The site on this DUF488 family protein from Phycisphaerae poses a mixed chemical problem. Nonpolar side chains, which favor being covered, share the surface with acidic groups and loop backbone, which need polar partners once water is displaced. The binder is a nanobody, with three variable loops (CDR1 to CDR3) on a conserved framework. All structures and outcomes here are computed predictions, not laboratory measurements.

Target sequence: MIKVKHLMDALEPDDGQRLWVEAVGLARDLREWCKVDHVLSHLGPSANLTDWFEKHPDGYDYFRTRYHEALAKSPYKVALQHLAKAAIDENFTLLHTGDDPSQNAASALHEFLSELRAWSPKQEG

Starting nanobody: EVQLLESGGGLVQAGDSLRLSCAASGRIFDEIIMGWFRQAPGKEREFVAAISWSGGNTYYADSVKGRFTISRDNAKNTVYLQMNSLKPEDTAIYYCAAISLVPNPRTGAELLLLYWGQGTQVTVSS

Computed backbone of the complex, before any changes:
């Protein structure tokens, strides 16, 4: 299962591996205090797209679409497919610091991973 | 440099209230979260409460939920921790903290950093 949580949300036993997925990095002491298992900033939206969304908070649909397009062209798409498959048997938590719990980079990545998993059964066939 | 200045600590009785203040000053880049940590004698520093830059999102440790309230005055760059129903277990040095977005000096890429104040003592006697 894949969850989305704010970096400051309380730790839960079923968080599994805790993954930071925004393009901005985390200093070591902050990673340690927040129990971040992996910093995956290379999966985050570009600096330009992030800045645009900060200035246009009502523009989540545009932000998500641009971000998903970048992920689909990314050299990391295969790794994301593996993560989506691994989430069948393991727990993962995508972490962010956005103010909106549903309209943020981690939520957009979660949506992308959900779509990849939906295609996997058809590709088996 | 960010400077964080705490005030409002002191000695109180169990059941009393205290209000801590933390004023941020100096070269503040982009504060996105401010909050409080505490360290009791012989223990590791632990998270207490945090508030987002917008002031809309608050976060609390389970041990203080319902008793402590964090708030922010953006005009004064100040956060407050209202501590009600204090217990002897709340005795600690309380540290203001800020999570700020700072450019990496080598790459220009931004990094979230954690800054600390000097601390203020809160002592709760039974």
């Amino acid at each position: 299962m894949i969850k989305v949580k704010h970096l400051m949300d309380a730790l839960e036993p079923d968080d599994g591996q805790r993954l930071w997925v925004e393009a901005v990095g985390l200093a070591r002491d902050l990673r340690e205090w927040c129990k971040v298992d992996h910093v995956l900033s290379h999966l985050g939206p570009s600096a330009n797209l992030t800045d645009w969304f900060e200035k246009h908070p009502d523009g989540y649909d545009y932000f998500r679409t641009r971000y998903h397009e970048a992920l689909a062209k990314s050299p990391y798409k295969v790794a994301l497919q593996h993560l989506a498959k691994a989430a069948i048997d393991e727990n993962f938590t995508l972490l962010h610091t956005g103010d909106d719990p549903s309209q943020n980079a981690a939520s957009a990545l979660h949506e992308f991973l959900s779509e990849l998993r939906a295609w996997s059964p058809k590709q088996e066939g | 440099e960010v400077q964080l200045l705490e005030s409002g600590g002191g000695l109180v009785q169990a059941g009393d209230s205290l209000r801590l203040s933390c004023a941020a000053s100096g070269r503040i880049f982009d504060e996105i979260i401010m909050g409080w940590f505490r360290q009791a004698p012989g223990k590791e520093r632990e998270f207490v409460a945090a508030i987002s830059w917008s002031g809309g999102n608050t976060y609390y440790a389970d041990s203080v939920k319902g008793r402590f309230t964090i708030s922010r005055d953006n005009a004064k760059n100040t956060v407050y921790l209202q501590m009600n129903s204090l217990k002897p277990e709340d005795t600690a040095i309380y540290y203001c903290a800020a999570i700020s977005l700072v450019p990496n000096p080598r790459t220009g890429a931004e990094l979230l950093l954690l800054y600390w104040g000097q601390g203020t003592q809160v002592t709760v006697s039974s």

Numbering runs sequentially along each chain and follows no antibody convention. Every change is made in the binder, and each variant is compared with its parent, the best design so far.

If we swap in S54->R + L111->I, does the binder hold the target any differently? Yes, it is predicted to hold on better. In CDR2, position 54 trades a hydrogen bond to target D99 for a salt bridge to target E54, while binder S52 takes over bonding to target D99. In CDR3, I111 covers target G25, L26 and A27 as leucine does. The charge pair is a plausible cause, though neither change is tested alone. This variant becomes the parent.

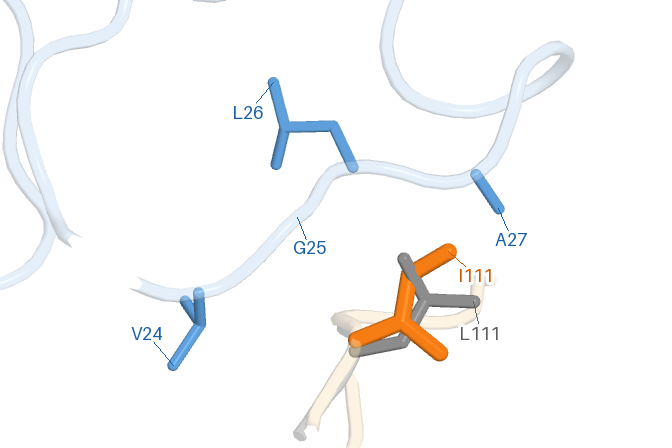
L111->I beside target V24, G25, L26 and A27, with the old side chain gray, the new one orange and target residues blue. These views use one predicted model apiece and draw its polar contacts as dashes; a bond that most other predictions lack is treated as absent in the text.

Would ordering L112->I + L114->T give us a better binder? No, the prediction is a far worse one. In the parent's CDR3, L112 nestles against target W20, V24 and L26 and makes backbone hydrogen bonds to G25 and A27, while binder L114 meets target D29, L30 and W33. The variant cannot be placed reliably. Both replacements branch close to the backbone, which may spoil the fit.

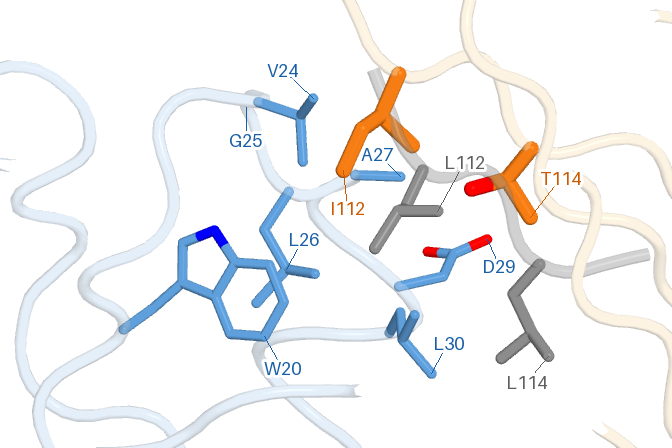
L112->I + L114->T with target W20, V24, L26, D29 and L30.

What does I32->T + I99->V do to affinity? Predicted affinity decreases. In CDR1, position 32 loses its faint contact with target T97, while V99 in CDR3 still reaches target M8 and L30. Both changes remove nonpolar bulk, so thinner packing may be the cost.

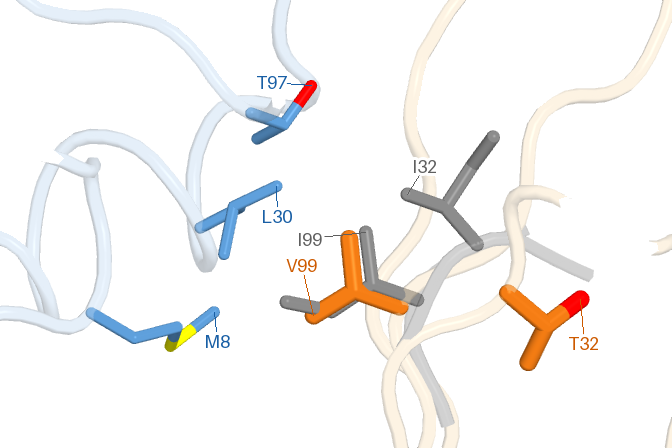
I32->T + I99->V with target M8, L30 and T97.

Does R54->F + L112->Y hold the target more tightly? Seemingly not; its modelled grip loosens. Y112 keeps the leucine's contacts and adds a hydrogen bond to target T97, but F54 cannot form the salt bridge to target E54. Binder E110 also loses its backbone bond to target G25, and binder I111 leaves target A27. These losses may outweigh the new bond.

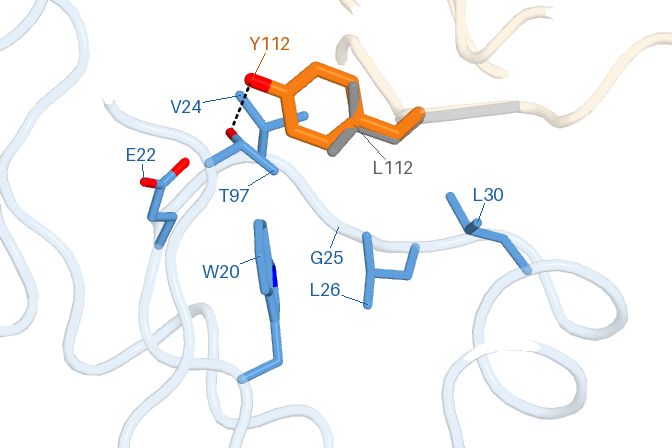
L112->Y among target W20, V24, L26 and T97.

Where does Y59->D + E110->R stand relative to the parent? Far behind in predicted binding, with no dependable placement. The parent's Y59, in CDR2, hydrogen-bonds to target H6 and lies against H6 and M8, while its E110, in CDR3, contacts target V24 and the G25 backbone. Trading an aromatic ring for a small acid could be costly, although the arginine may contribute.

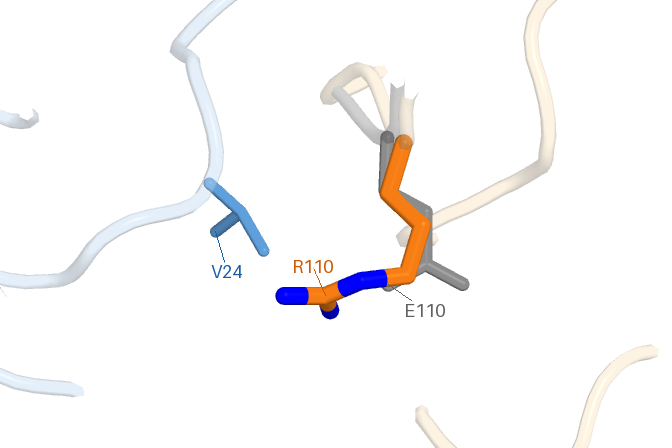
E110->R near target V24, with the variant laid onto the parent's pose.

With E110->P + L113->E swapped in, does the binder's hold differ? Not really; it is predicted to be about the same. P110 only grazes target V24 and G25, without the backbone bond, while E113 in CDR3 sits more firmly against target A27 than leucine does. A loss and a gain may cancel, and the parent stays.

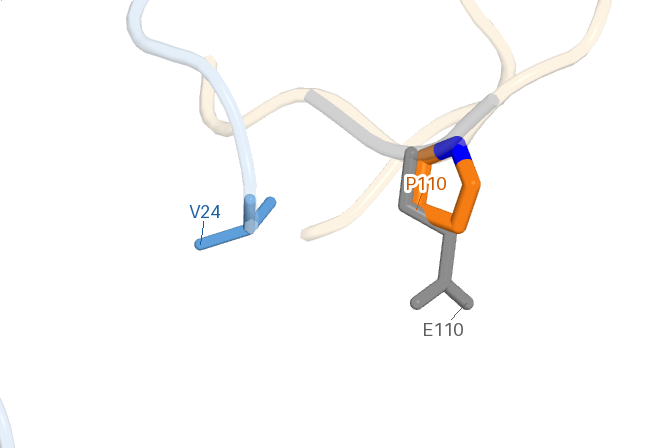
E110->P beside target V24.

Would G55->A + Y59->N + I111->L + L114->I be a better binder to order? No, it is expected to be worse. In CDR2, A55 replaces a backbone hydrogen bond to target D99 with simple contact, and binder S52 loses its bond there too. N59 gives up target H6 and bonds to D9. L111 keeps the same partners, but I114 loses target D29 and W33, retaining L30. The blame cannot be assigned to one change.

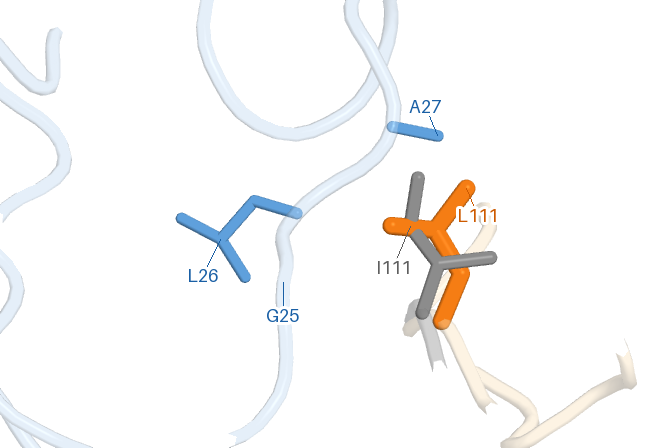
I111->L alongside target G25, L26 and A27.

How does I33->L + L113->D affect affinity? Computed affinity falls. Position 33 in CDR1 shifts from target M8 to H6, and D113 settles against target A27. Elsewhere, CDR3 loses contact with target V24 and L26 at binder positions 101 and 111, and E110 loses its backbone bond to target G25, suggesting a less well seated loop.

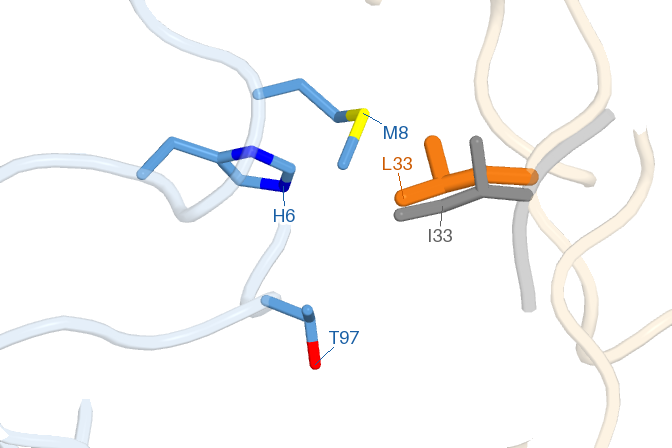
I33->L with target H6, M8 and T97.

Does F29->S + E110->P grip the target more tightly? Seemingly yes, by prediction. Binder position 29 in CDR1 has no lasting target contact before or after, and P110 here keeps both target V24 and the backbone bond to G25. Binder E31 even approaches the like-charged target E54. The contacts do not explain the gain; proline may stiffen the loop, but it brings no improvement when paired with L113->E. Both changes are carried forward.

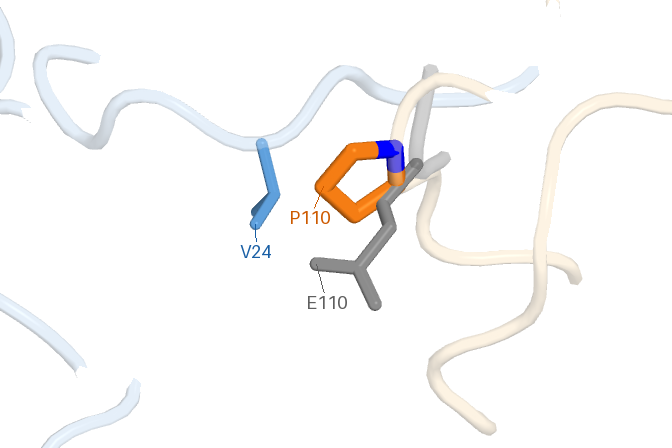
E110->P next to target V24.

Where does N57->D + I111->V rank against this parent? Far behind in predicted binding, and its position on the target is uncertain. The parent's N57, in CDR2, hydrogen-bonds to the backbone of target D99, and its I111 covers target G25 and L26. Aspartate lacks the amide's hydrogen-bond donor and would bring negative charge near an acid, while valine has less reach. Either could hurt.

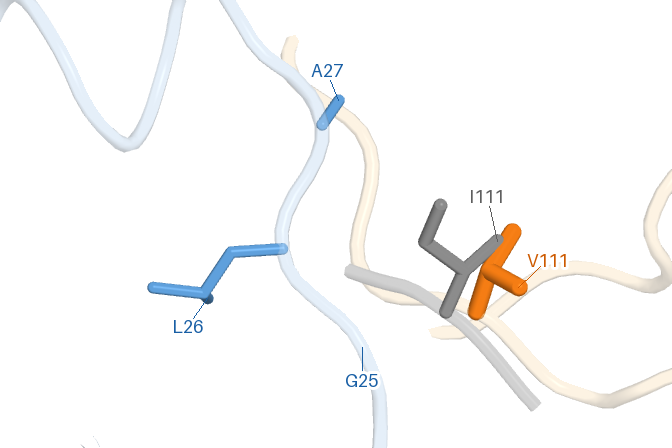
I111->V near target G25, L26 and A27, with the variant laid onto the parent's pose.

If we introduce I99->D + L101->Y, does the binder hold on differently? Yes, it is predicted to lose much of its hold, and no trustworthy complex emerges. In the parent's CDR3, I99 rests against target L30 and L101 against target V24. Burying an acid beside leucine is generally expensive, and tyrosine may be too bulky for its spot.

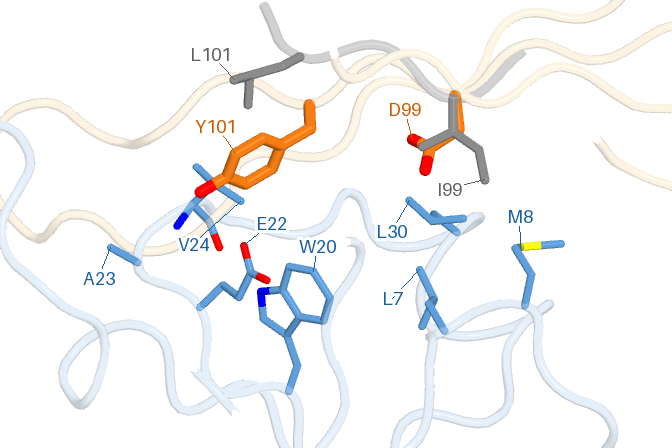
I99->D + L101->Y near target M8, W20, V24 and L30, with the variant laid onto the parent's pose.

Would ordering Y59->F + I99->M improve on what we have? No, it is predicted to be a far worse binder. F59 keeps target H6 and M8 but loses D9, while M99 keeps target L30 and also reaches L7. The missing hydroxyl or methionine's flexibility may matter, but such modest contact differences hardly explain so large a drop.

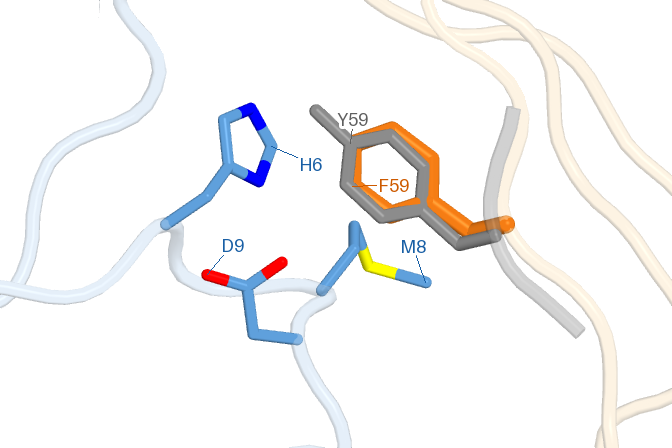
Y59->F with target H6, M8 and D9.

What is the effect of Y59->H + L112->V on affinity? Predicted affinity drops sharply. H59 retains target H6 and M8 and hydrogen-bonds to D9. V112 keeps its backbone bonds and target L26, but gives up W20 and V24 while gaining L30. Binder G55 also loses its bond to target D99. Valine may be too short for leucine's space, though its effect is not isolated.

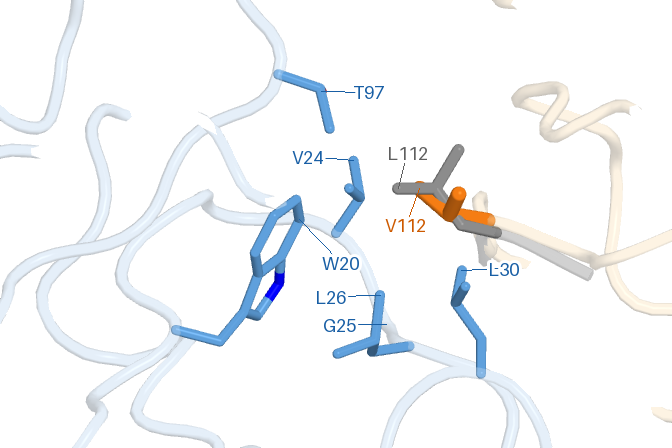
L112->V among target W20, V24, L26 and L30.

Does E31->D + Y59->F + I99->N + P110->R hold on more tightly? Seemingly not; its computed grip is far looser. D31 in CDR1 no longer sits near target E54, and R110 forms a salt bridge with that acid. However, F59 loses target D9, polar N99 only brushes target M8 and L30, and binder L112 shifts from target V24 to L30. Better charge pairing apparently cannot offset the disturbed packing.

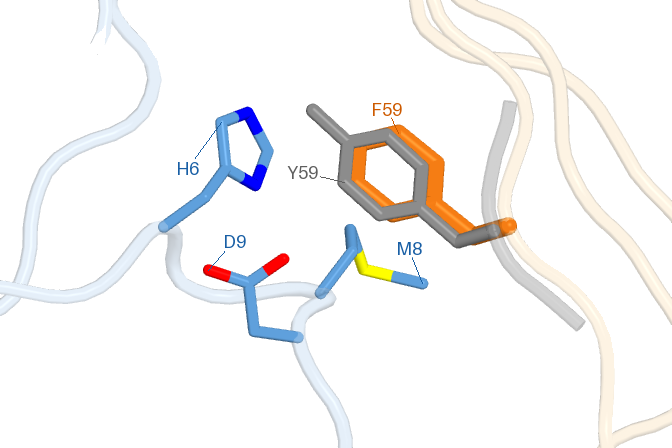
Y59->F beside target H6, M8 and D9.

Where does N57->T + P110->S stand against the parent? Far behind in modelled binding. S110 preserves the contact with target V24 and the backbone bond to G25, whereas T57 loses the hydrogen bond to the backbone of target D99. That points toward asparagine's amide, although losing proline's rigidity may also count.

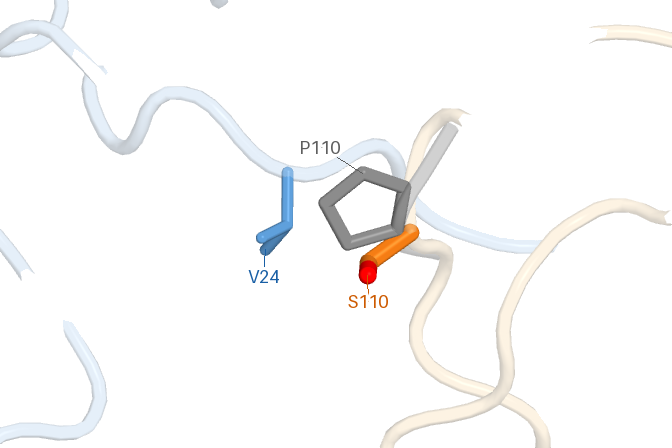
P110->S beside target V24.

If we swap in G55->A + N104->D, is the hold any different? Yes, it is predicted to be better. A55 lies against target D99 in place of glycine's backbone bond, and position 104 in CDR3 has no persistent target contact either way. Binder I32 now meets target T97, and binder E31 is no longer close to target E54, so the benefit may be indirect. G55->A also appears in an earlier, poorer variant and cannot take sole credit. Both changes join the parent.

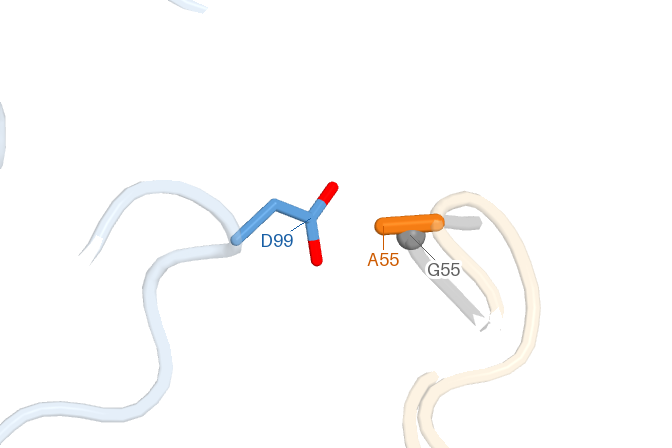
G55->A beside target D99.

Would ordering A50->S + R54->F give us a better binder? No, a far worse one is predicted. In CDR2, A50 sits against target M8, which the more polar serine scarcely reaches, and binder I99 loses that methionine too. R54 only skims target E54 and D99 in this parent, and F54 skims D99 alone. Poorer cover of target M8 and the lost positive charge are both plausible causes.

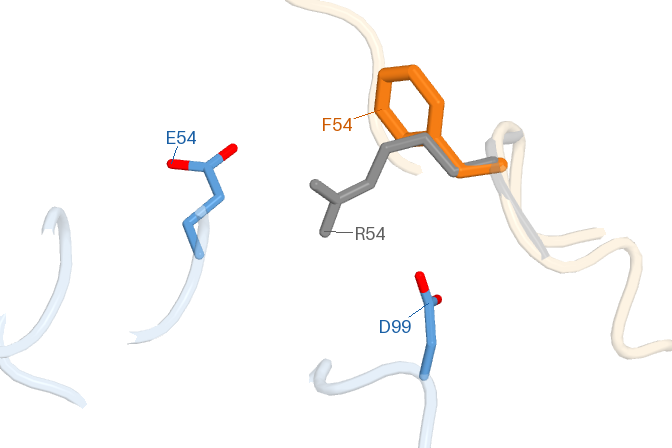
R54->F with target E54 and D99.

What does E31->I + I32->R + L101->K + L113->E do to affinity? Predicted affinity increases. Position 31 sheds an acid and still has no regular target contact, while R32 exchanges contact with target T97 for a salt bridge to target E54. K101 still meets target V24, presumably through its hydrocarbon stem. E113 rests against target A27, though close to the like-charged D29, and binder positions 110, 111 and 114 each lose some packing. The salt bridge may outweigh these costs, but no change is isolated. All are kept.

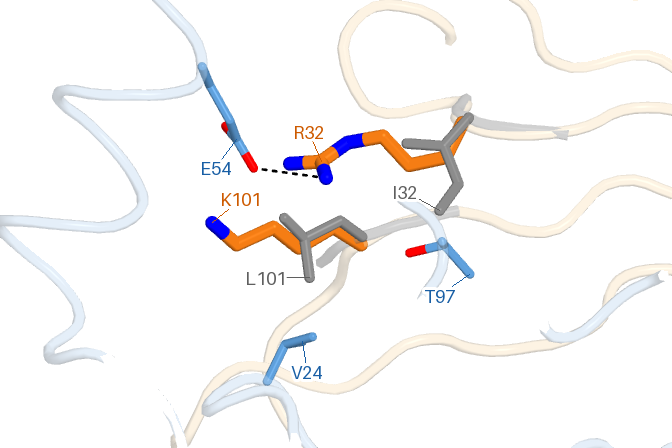
I32->R + L101->K with target V24, E54 and T97.

This variant is the best overall, and its predicted binding is far better than the starting design's, with a confidently modelled interface. It carries F29->S + E31->I + I32->R + S54->R + G55->A + L101->K + N104->D + E110->P + L111->I + L113->E.

Final nanobody: EVQLLESGGGLVQAGDSLRLSCAASGRISDIRIMGWFRQAPGKEREFVAAISWRAGNTYYADSVKGRFTISRDNAKNTVYLQMNSLKPEDTAIYYCAAISKVPDPRTGAPILELYWGQGTQVTVSS

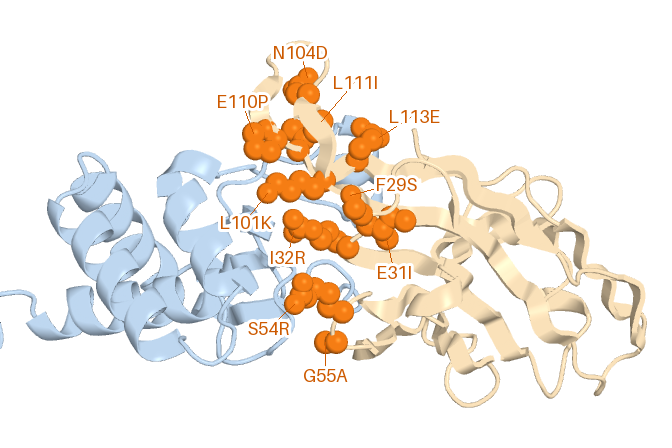
The whole final complex, with the target pale blue, the binder pale orange and side chains that differ from the start as orange spheres.

The predictions favor a binder whose CDR3 pairs its backbone with target G25 and A27, through positions 110 and 112, and surrounds those bonds with well-fitted nonpolar side chains. That means leucine at 112 against target W20, V24 and L26, leucine at 114 against target L30 and W33, and isoleucine at 99 against target M8 and L30. Binder I33 and A50 also cover target M8, while framework residues F37, R45 and W116, never varied here, cover target W33.

On the polar side, the predictions favor binder tyrosine at 59 beside target H6, M8 and D9, asparagine at 57 for the backbone of target D99, and an arginine, at binder position 32 or 54, within reach of target E54. They disfavor variants that replace binder N57, Y59, I99, L112 or L114, even with close chemical relatives, although each such change is seen only in combination. Avoid giving up fitted packing for a new hydrogen bond or salt bridge as though the trade were sure to pay; the best predicted design adds its charge pair while keeping those side chains in place.